The binding site on this DUF3006 domain-containing protein from Bacillales posed a mixed chemical problem. A helix displayed aromatic and aliphatic side chains beside a strand and loop rich in acidic residues, so a nanobody had to cover a greasy surface while satisfying carboxylates and exposed backbone.

Target sequence: MGVIFTDYGIEISIENGRYFLNYDEGELVPQFRTIEITFEEAEKAKLSPKDAYEVIIAFQNKELREKMKNNE

Starting nanobody: QVQLQESGGGLVQAGESLRLSCAASGGTDSILKMGWFRQAPGKEREFVASIFWLDGSTYAMDFVKGRFTISRDNSKNTLYLQMNSLKPEDTAVYYCAAQTGISFSNGEKYFDYWGQGTQVTVSS

Co-folded model of the target and the binder:
């Protein structure tokens, strides 16, 4: 595993050609989480804090939609 | 380099309203989230509410939901806290804070910049 980017509160790594983003998803206390992202998302997240935030939010929204569907 | 200045505190009667303001200056392009904390006498500073600067999404603690509204004016780099239906237990010094790193946590150590605080006193 190799860390290729660390800035503004995120860490991006690559392992076996797969890209991962680590960030803090807690509310009151930290809860660090690593999610798998695409190459395009990794390139976007490295551009700015705003772009990184958009990548994370897109993931969270997709996950929430899946969770709500399964918890009916 | 980010500087925060609160205003709007004061003495009010229970049930009344106040609006706090926090003007941000210096390096403000790096701000990702802003929030309000409060510290009552003899207590630890506690998180009240936050707003992501980019998309305006908000989070507030249950003890103030329905009574306090956090908002922003990006053109003035100003954060607001509208406090309605104030109770004596809301008496505290209120602090404005800013995060410049990505974190969804609202613990005080994740906020990089702080104002000096403004006193709110609610009498019964």
């Amino acid at each position: 595993m190799g860390v290729i980017f660390t800035d503004y509160g995120i860490e991006i790594s690559i392992e076996n050609g797969r890209y991962f983003l680590n960030y803090d998803e807690g509310e009151l206390v930290p809860q660090f989480r690593t999610i798998e992202i695409t190459f395009e998302e990794a390139e976007k997240a490295k551009l700015s804090p705003k772009d990184a935030y958009e990548v994370i939010i897109a993931f969270q929204n997709k996950e929430l939609r899946e969770k709500m569907k399964n918890n009916e | 380099q980010v500087q925060l200045q609160e205003s709007g505190g004061g003495l009010v009667q229970a049930g009344e309203s106040l609006r706090l303001s926090c003007a941000a200056s210096g390096g403000t392009d790096s701000i990702l989230k802003m929030g309000w904390f409060r510290q009552a006498p003899g207590k630890e500073r506690e998180f009240v509410a936050s707003i992501f600067w980019l998309d305006g999404s908000t989070y507030a603690m249950d003890f103030v939901k329905g009574r306090f509204t956090i908002s922003r004016d990006n053109s003035k780099n100003t954060l607001y806290l509208q406090m309605n239906s104030l109770k004596p237990e809301d008496t505290a010094v209120y602090y404005c804070a800013a995060q410049t790193g990505i974190s969804f946590s609202n613990g005080e150590k994740y906020f990089d910049y702080w104002g000096q605080g403004t006193q709110v006193t609610v009498s019964s």

All structures and outcomes here came from computational predictions of the interface, not from measurement. Numbering is sequential along each chain rather than by an antibody convention. Mutations always refer to the nanobody, and each mutant was built on and compared with the current lead, initially the starting design.

## Mutant 1: I102A

Predicted affinity fell with I102A. In CDR3, the isoleucine had packed against target I10, A52, Y53 and I56, while its backbone hydrogen-bonded to that of Y8. The mutant could not be placed reliably on the target, probably because a lone methyl group covered too little of this hydrophobic patch.

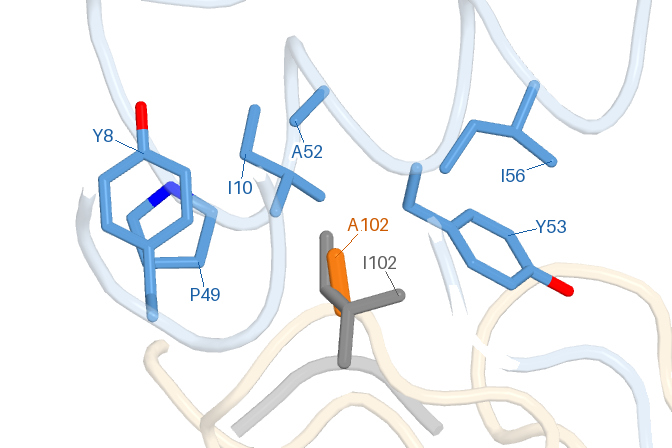
I102A is shown near target Y8, I10, A52, Y53 and I56, with the old side chain gray, the new one orange and target residues blue. Only one of the repeated predictions is pictured each time, with dashes for its possible hydrogen bonds; the text follows the consensus of the predictions, so the two can differ.

## Mutant 2: F104N

F104N was a poorer predicted binder. This CDR3 phenylalanine had bridged the site, touching target Y23, D24 and E25 on one side and helical Y53, I56 and I57 on the other. With asparagine the binding mode became uncertain, suggesting that a small polar amide could not replace the broad ring.

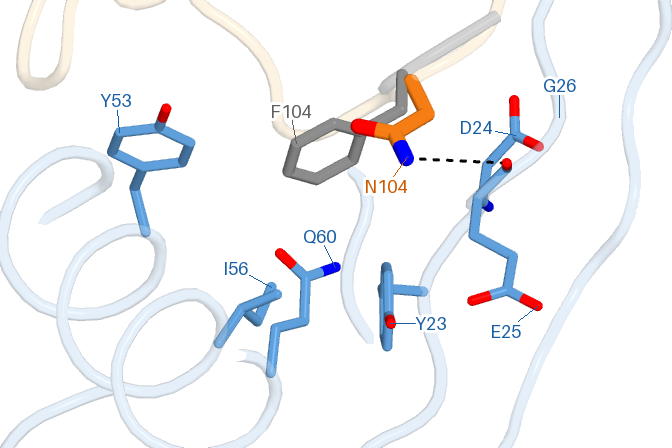
F104N is shown among target Y23, D24, E25, Y53 and I56.

## Mutant 3: F52L/T100I/S105I

F52L/T100I/S105I was predicted to impair binding. F52 in CDR2 had rested on target Y53, T100 in CDR3 had grazed Y8, and S105 had hydrogen-bonded to D24 and the V29 backbone. No dependable complex emerged. Losing the serine hydroxyl was a plausible cause, but the mutations were not separated.

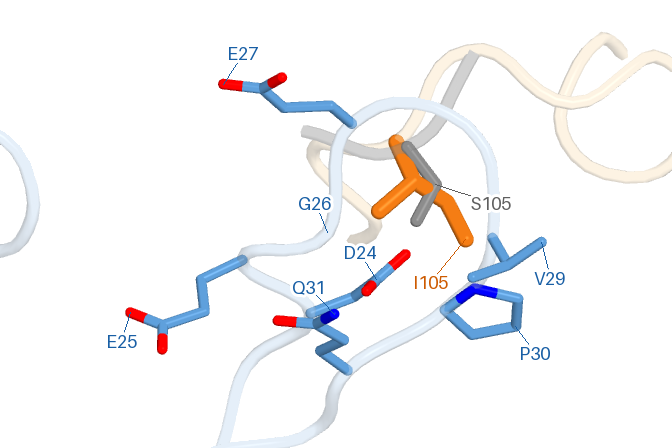
S105I is overlaid on the earlier design's pose, near target D24, G26 and V29.

## Mutant 4: F104D/N106Q/Y110R

With F104D/N106Q/Y110R, all in CDR3, predicted affinity fell. The mutant lost the bridging ring, lengthened an amide that had bonded to the target's E27 backbone, and replaced a tyrosine lying against P30. Its placement was unresolved. An aspartate near target D24 and E25 may have been repelled, although any of the mutations could have contributed.

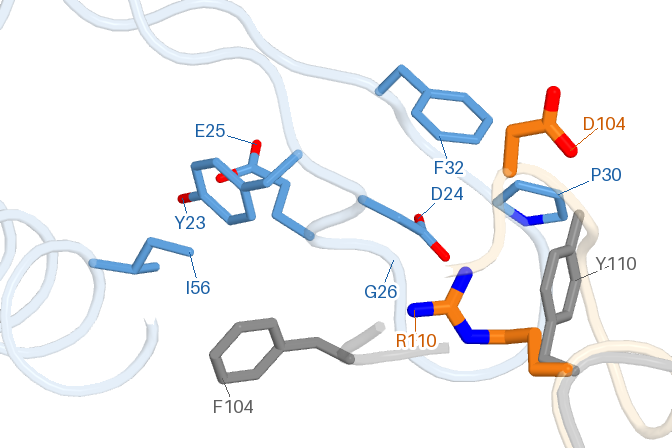
F104D and Y110R are superimposed on the earlier design's pose, near target D24, E25 and P30.

## Mutant 5: I102V

Predicted affinity rose with I102V. Valine kept the backbone bond to target Y8 and the packing on I10, but touched P49 in place of A52, Y53 and I56. Binder D55 also stopped packing against Y53. These contacts did not readily explain the gain; perhaps valine eased crowding while retaining more nonpolar surface than alanine. This mutant became the current lead.

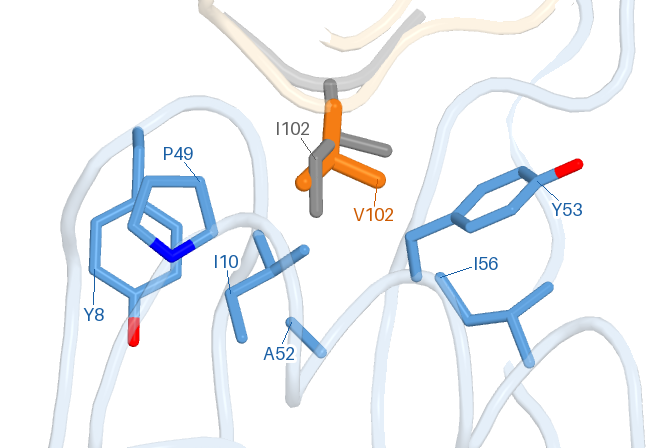
I102V is shown beside target Y8, I10, P49 and Y53.

## Mutant 6: L32K/L54F/D112H

L32K/L54F/D112H was a much poorer predicted binder. L32 in CDR1 had lain against target P49 and K50, and L54 in CDR2 against K50 and Y53, while D112 in CDR3 had no lasting contact. The modelled arrangement became unreliable. Positive charge near K50 or extra bulk against the helix might have been responsible.

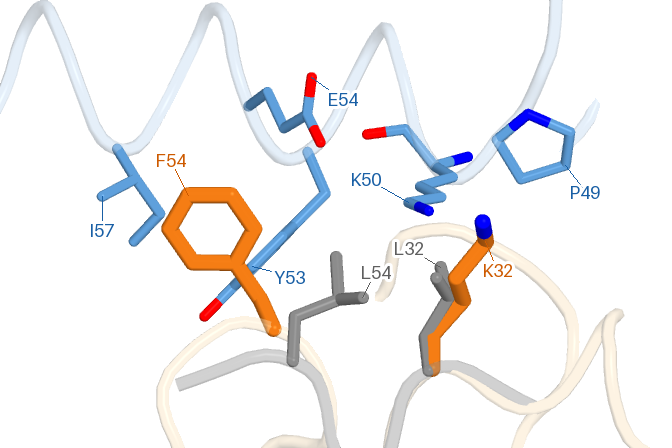
L32K and L54F are overlaid on the earlier design's pose, beside target P49, K50 and Y53.

## Mutant 7: N106P

N106P was predicted to impair binding severely. The asparagine had bonded to the backbone of target E27 through both its main chain and its side chain. Proline lacks a backbone NH and a side-chain amide, and it restricts loop shape, which probably explained why no convincing complex formed.

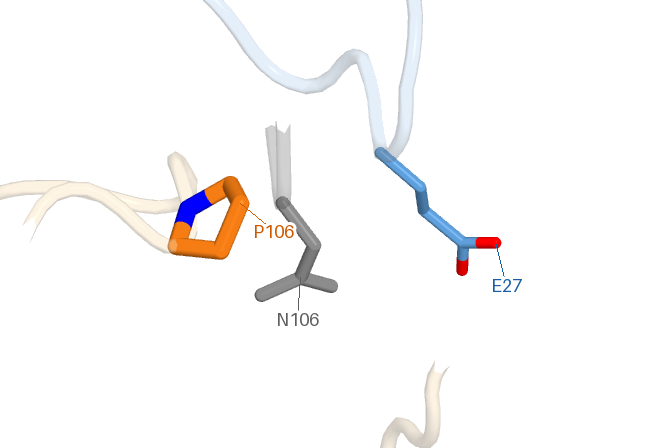
N106P is shown next to target E27.

## Mutant 8: T100K/G107S/Y110K

T100K/G107S/Y110K, all in CDR3, was a better predicted binder. Where glycine had only brushed target L28, S107 formed a backbone hydrogen bond to it. K110 retained the contact with P30, and K100, like the threonine, hardly reached P49. Binder S105 exchanged its bond to the V29 backbone for packing against G26, V29 and P30.

Closer backbone pairing and positive charge near an acidic surface may both have helped, but no mutation could be credited alone. All three were carried into the current lead.

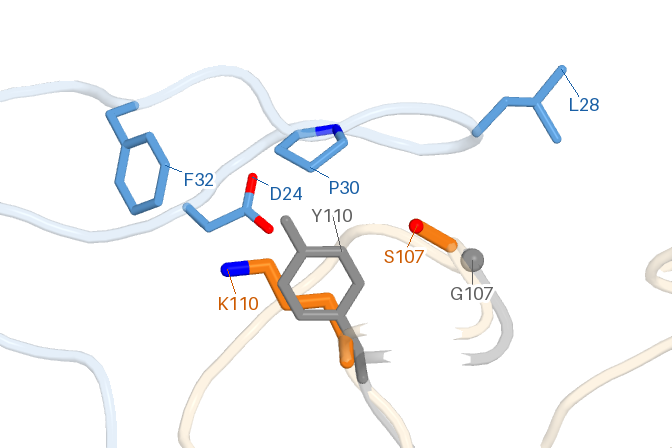
Y110K and G107S are shown near target D24, L28 and P30.

## Mutant 9: F52R/K100R/S105K

Predicted affinity fell sharply with F52R/K100R/S105K. R52 left target Y53 to touch I57 and hydrogen-bond to Q60, while R100 stayed peripheral. K105 replaced the serine's hydrogen bond to D24 with a salt bridge. Meanwhile, binder S103 lost its hold on D24, and binder D55 lost its bond to Y53. The new interactions apparently did not repay those they displaced.

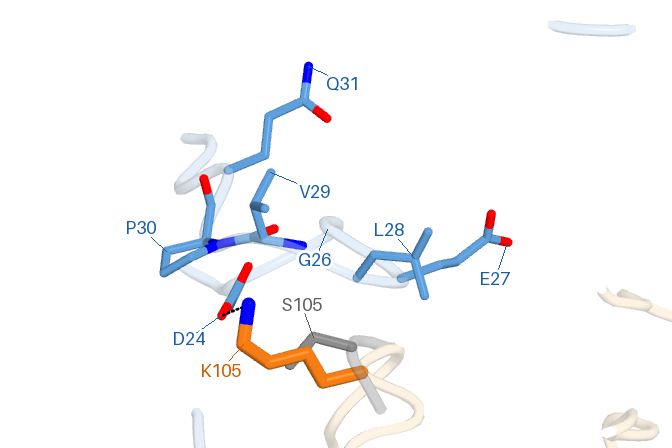
S105K is shown beside target D24, G26, V29 and P30.

## Mutant 10: L54P/S103N/F104M

L54P/S103N/F104M made a far poorer predicted binder. It altered the leucine on the target helix, the serine bonded to target D24 and the bridging phenylalanine, and the fit could no longer be established. Flexible methionine may have been a poor substitute for a flat ring, but its effect was not isolated.

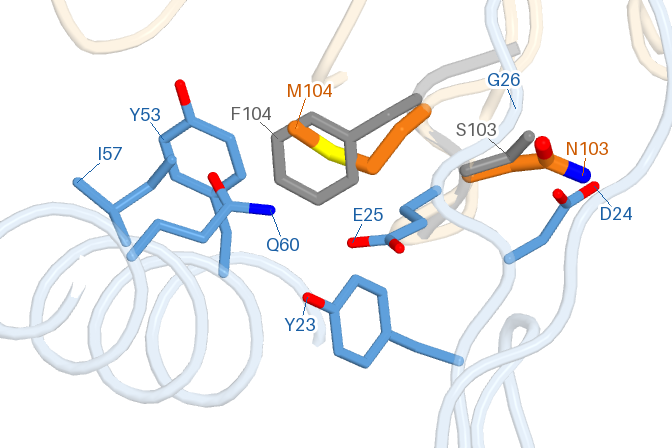
F104M and S103N are shown near target Y23, D24, Y53 and I57.

## Mutant 11: S107R

S107R was predicted to impair binding. Arginine formed a salt bridge with target D24 and packed against L28 and P30, but the backbone bond to L28 disappeared. Binder S103 again lost its hydrogen bond to D24, and F104 stopped packing there. As in mutant 9, a long cation seemed to compete with the aspartate's existing partners.

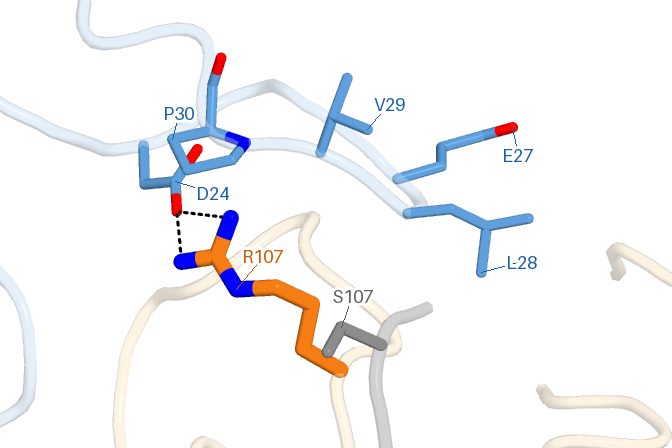
S107R is shown with target D24, L28 and P30.

## Mutant 12: F104L

With F104L, predicted affinity fell steeply. The ring had stretched from target Y23 across to Y53, I56, I57 and Q60, whereas the leucine mutant found no well-defined position. Hydrophobicity alone therefore seemed insufficient: the size and flatness of phenylalanine probably mattered too.

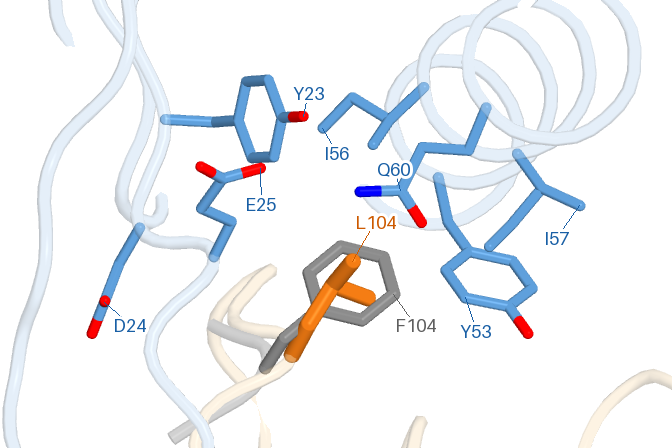
F104L is shown among target Y23, Y53, I56, I57 and Q60.

## Mutant 13: F52L

F52L alone was predicted to improve binding. Leucine still packed on target Y53, but the surroundings changed. Binder D55 gave up its hydrogen bond to that tyrosine, binder Q99 and the G101 backbone gained bonds to it, and L32 came to rest against it. The smaller side chain may have let Y53 settle closer to CDR3.

This mutant became the current lead. F52L had also appeared in mutant 3, where its companion mutations or the earlier background could have hidden its benefit.

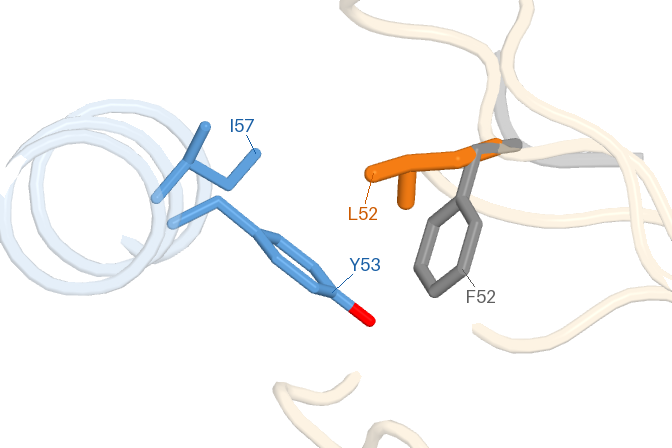
F52L is shown beside target Y53 and I57.

## Mutant 14: Q99N/V102F/F104L

Predicted affinity fell greatly with Q99N/V102F/F104L, and the docking became ambiguous. F104L had already been damaging alone and might have sufficed. Shortening Q99 could also have broken its bond to target Y53, and a ring at 102 could have crowded Y8, I10 and P49.

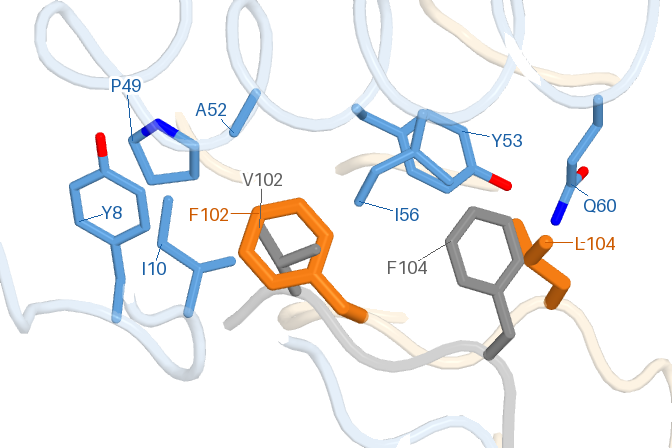
V102F and F104L are shown near target Y8, I10, P49, Y53 and I56.

## Mutant 15: N106K

N106K was a far poorer predicted binder. The asparagine's main chain had paired with target E27 and L28, and its amide had bonded to the E27 backbone. Lysine gave no trustworthy complex despite the nearby glutamate. Together with N106P, this suggested that the short amide's geometry mattered more than complementary charge.

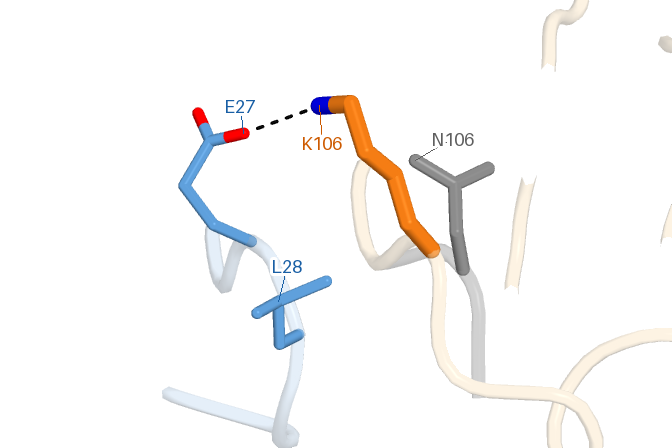
N106K is shown next to target E27 and L28.

## Mutant 16: L54V/V102A/S103N

L54V/V102A/S103N was predicted to impair binding strongly. It shortened the leucine touching target K50, Y53 and E54, trimmed the valine against Y8, I10, P49 and Y53, and replaced the hydroxyl bonded to D24. No clear binding mode remained. The result agreed with the earlier cost of alanine at 102, although blame could not be apportioned.

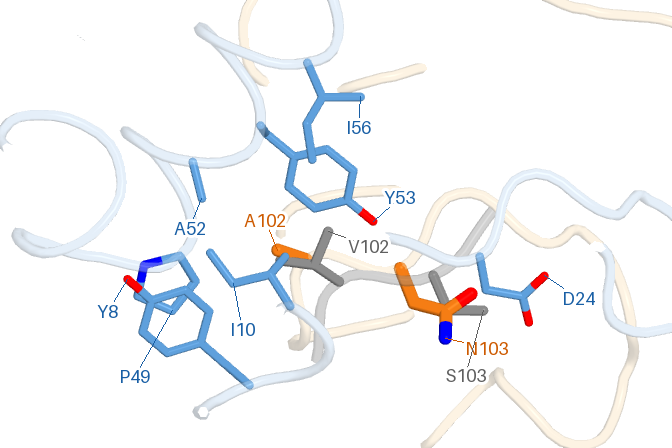
V102A and S103N are shown near target Y8, I10, D24, P49 and Y53.

## What the predictions favored

The best design was mutant 13, carrying F52L/T100K/I102V/G107S/Y110K. It was a far better predicted binder than the start, with a confidently modelled interface.

Final nanobody: QVQLQESGGGLVQAGESLRLSCAASGGTDSILKMGWFRQAPGKEREFVASILWLDGSTYAMDFVKGRFTISRDNSKNTLYLQMNSLKPEDTAVYYCAAQKGVSFSNSEKKFDYWGQGTQVTVSS

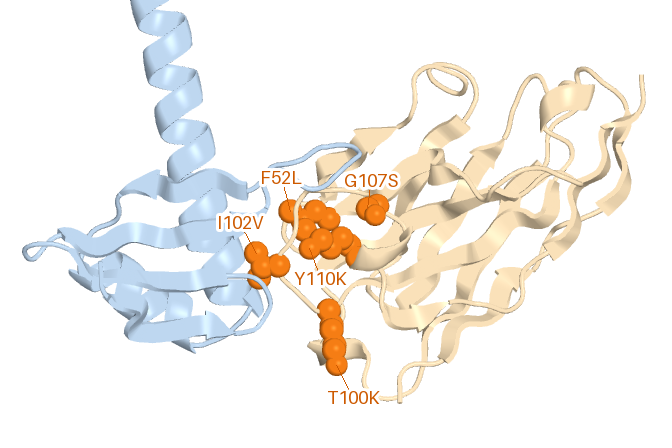
The whole final complex is shown with the target pale blue, the binder pale orange and side chains that differ from the start as orange spheres.

CDR3 carried most of the interface. The predictions favored phenylalanine at 104 to span the target's strand and helix, and valine over isoleucine or alanine at 102. Around target Y53, they favored leucine at binder position 52, accompanied by packing from L32 and L54 and hydrogen bonds from Q99 and the G101 and S103 backbones.

Along the acidic loop, the predictions favored small polar residues: S103 and S105 bonded to target D24, with N106 and S107 paired to the loop's backbone. Positive charge was accommodated at binder positions 100 and 110, and K110 formed a salt bridge with D24 in the final model. The changes to avoid were shrinking the ring at 104, cutting 102 back to alanine, replacing the amide at 106, and introducing long cations that displaced S103 from target D24.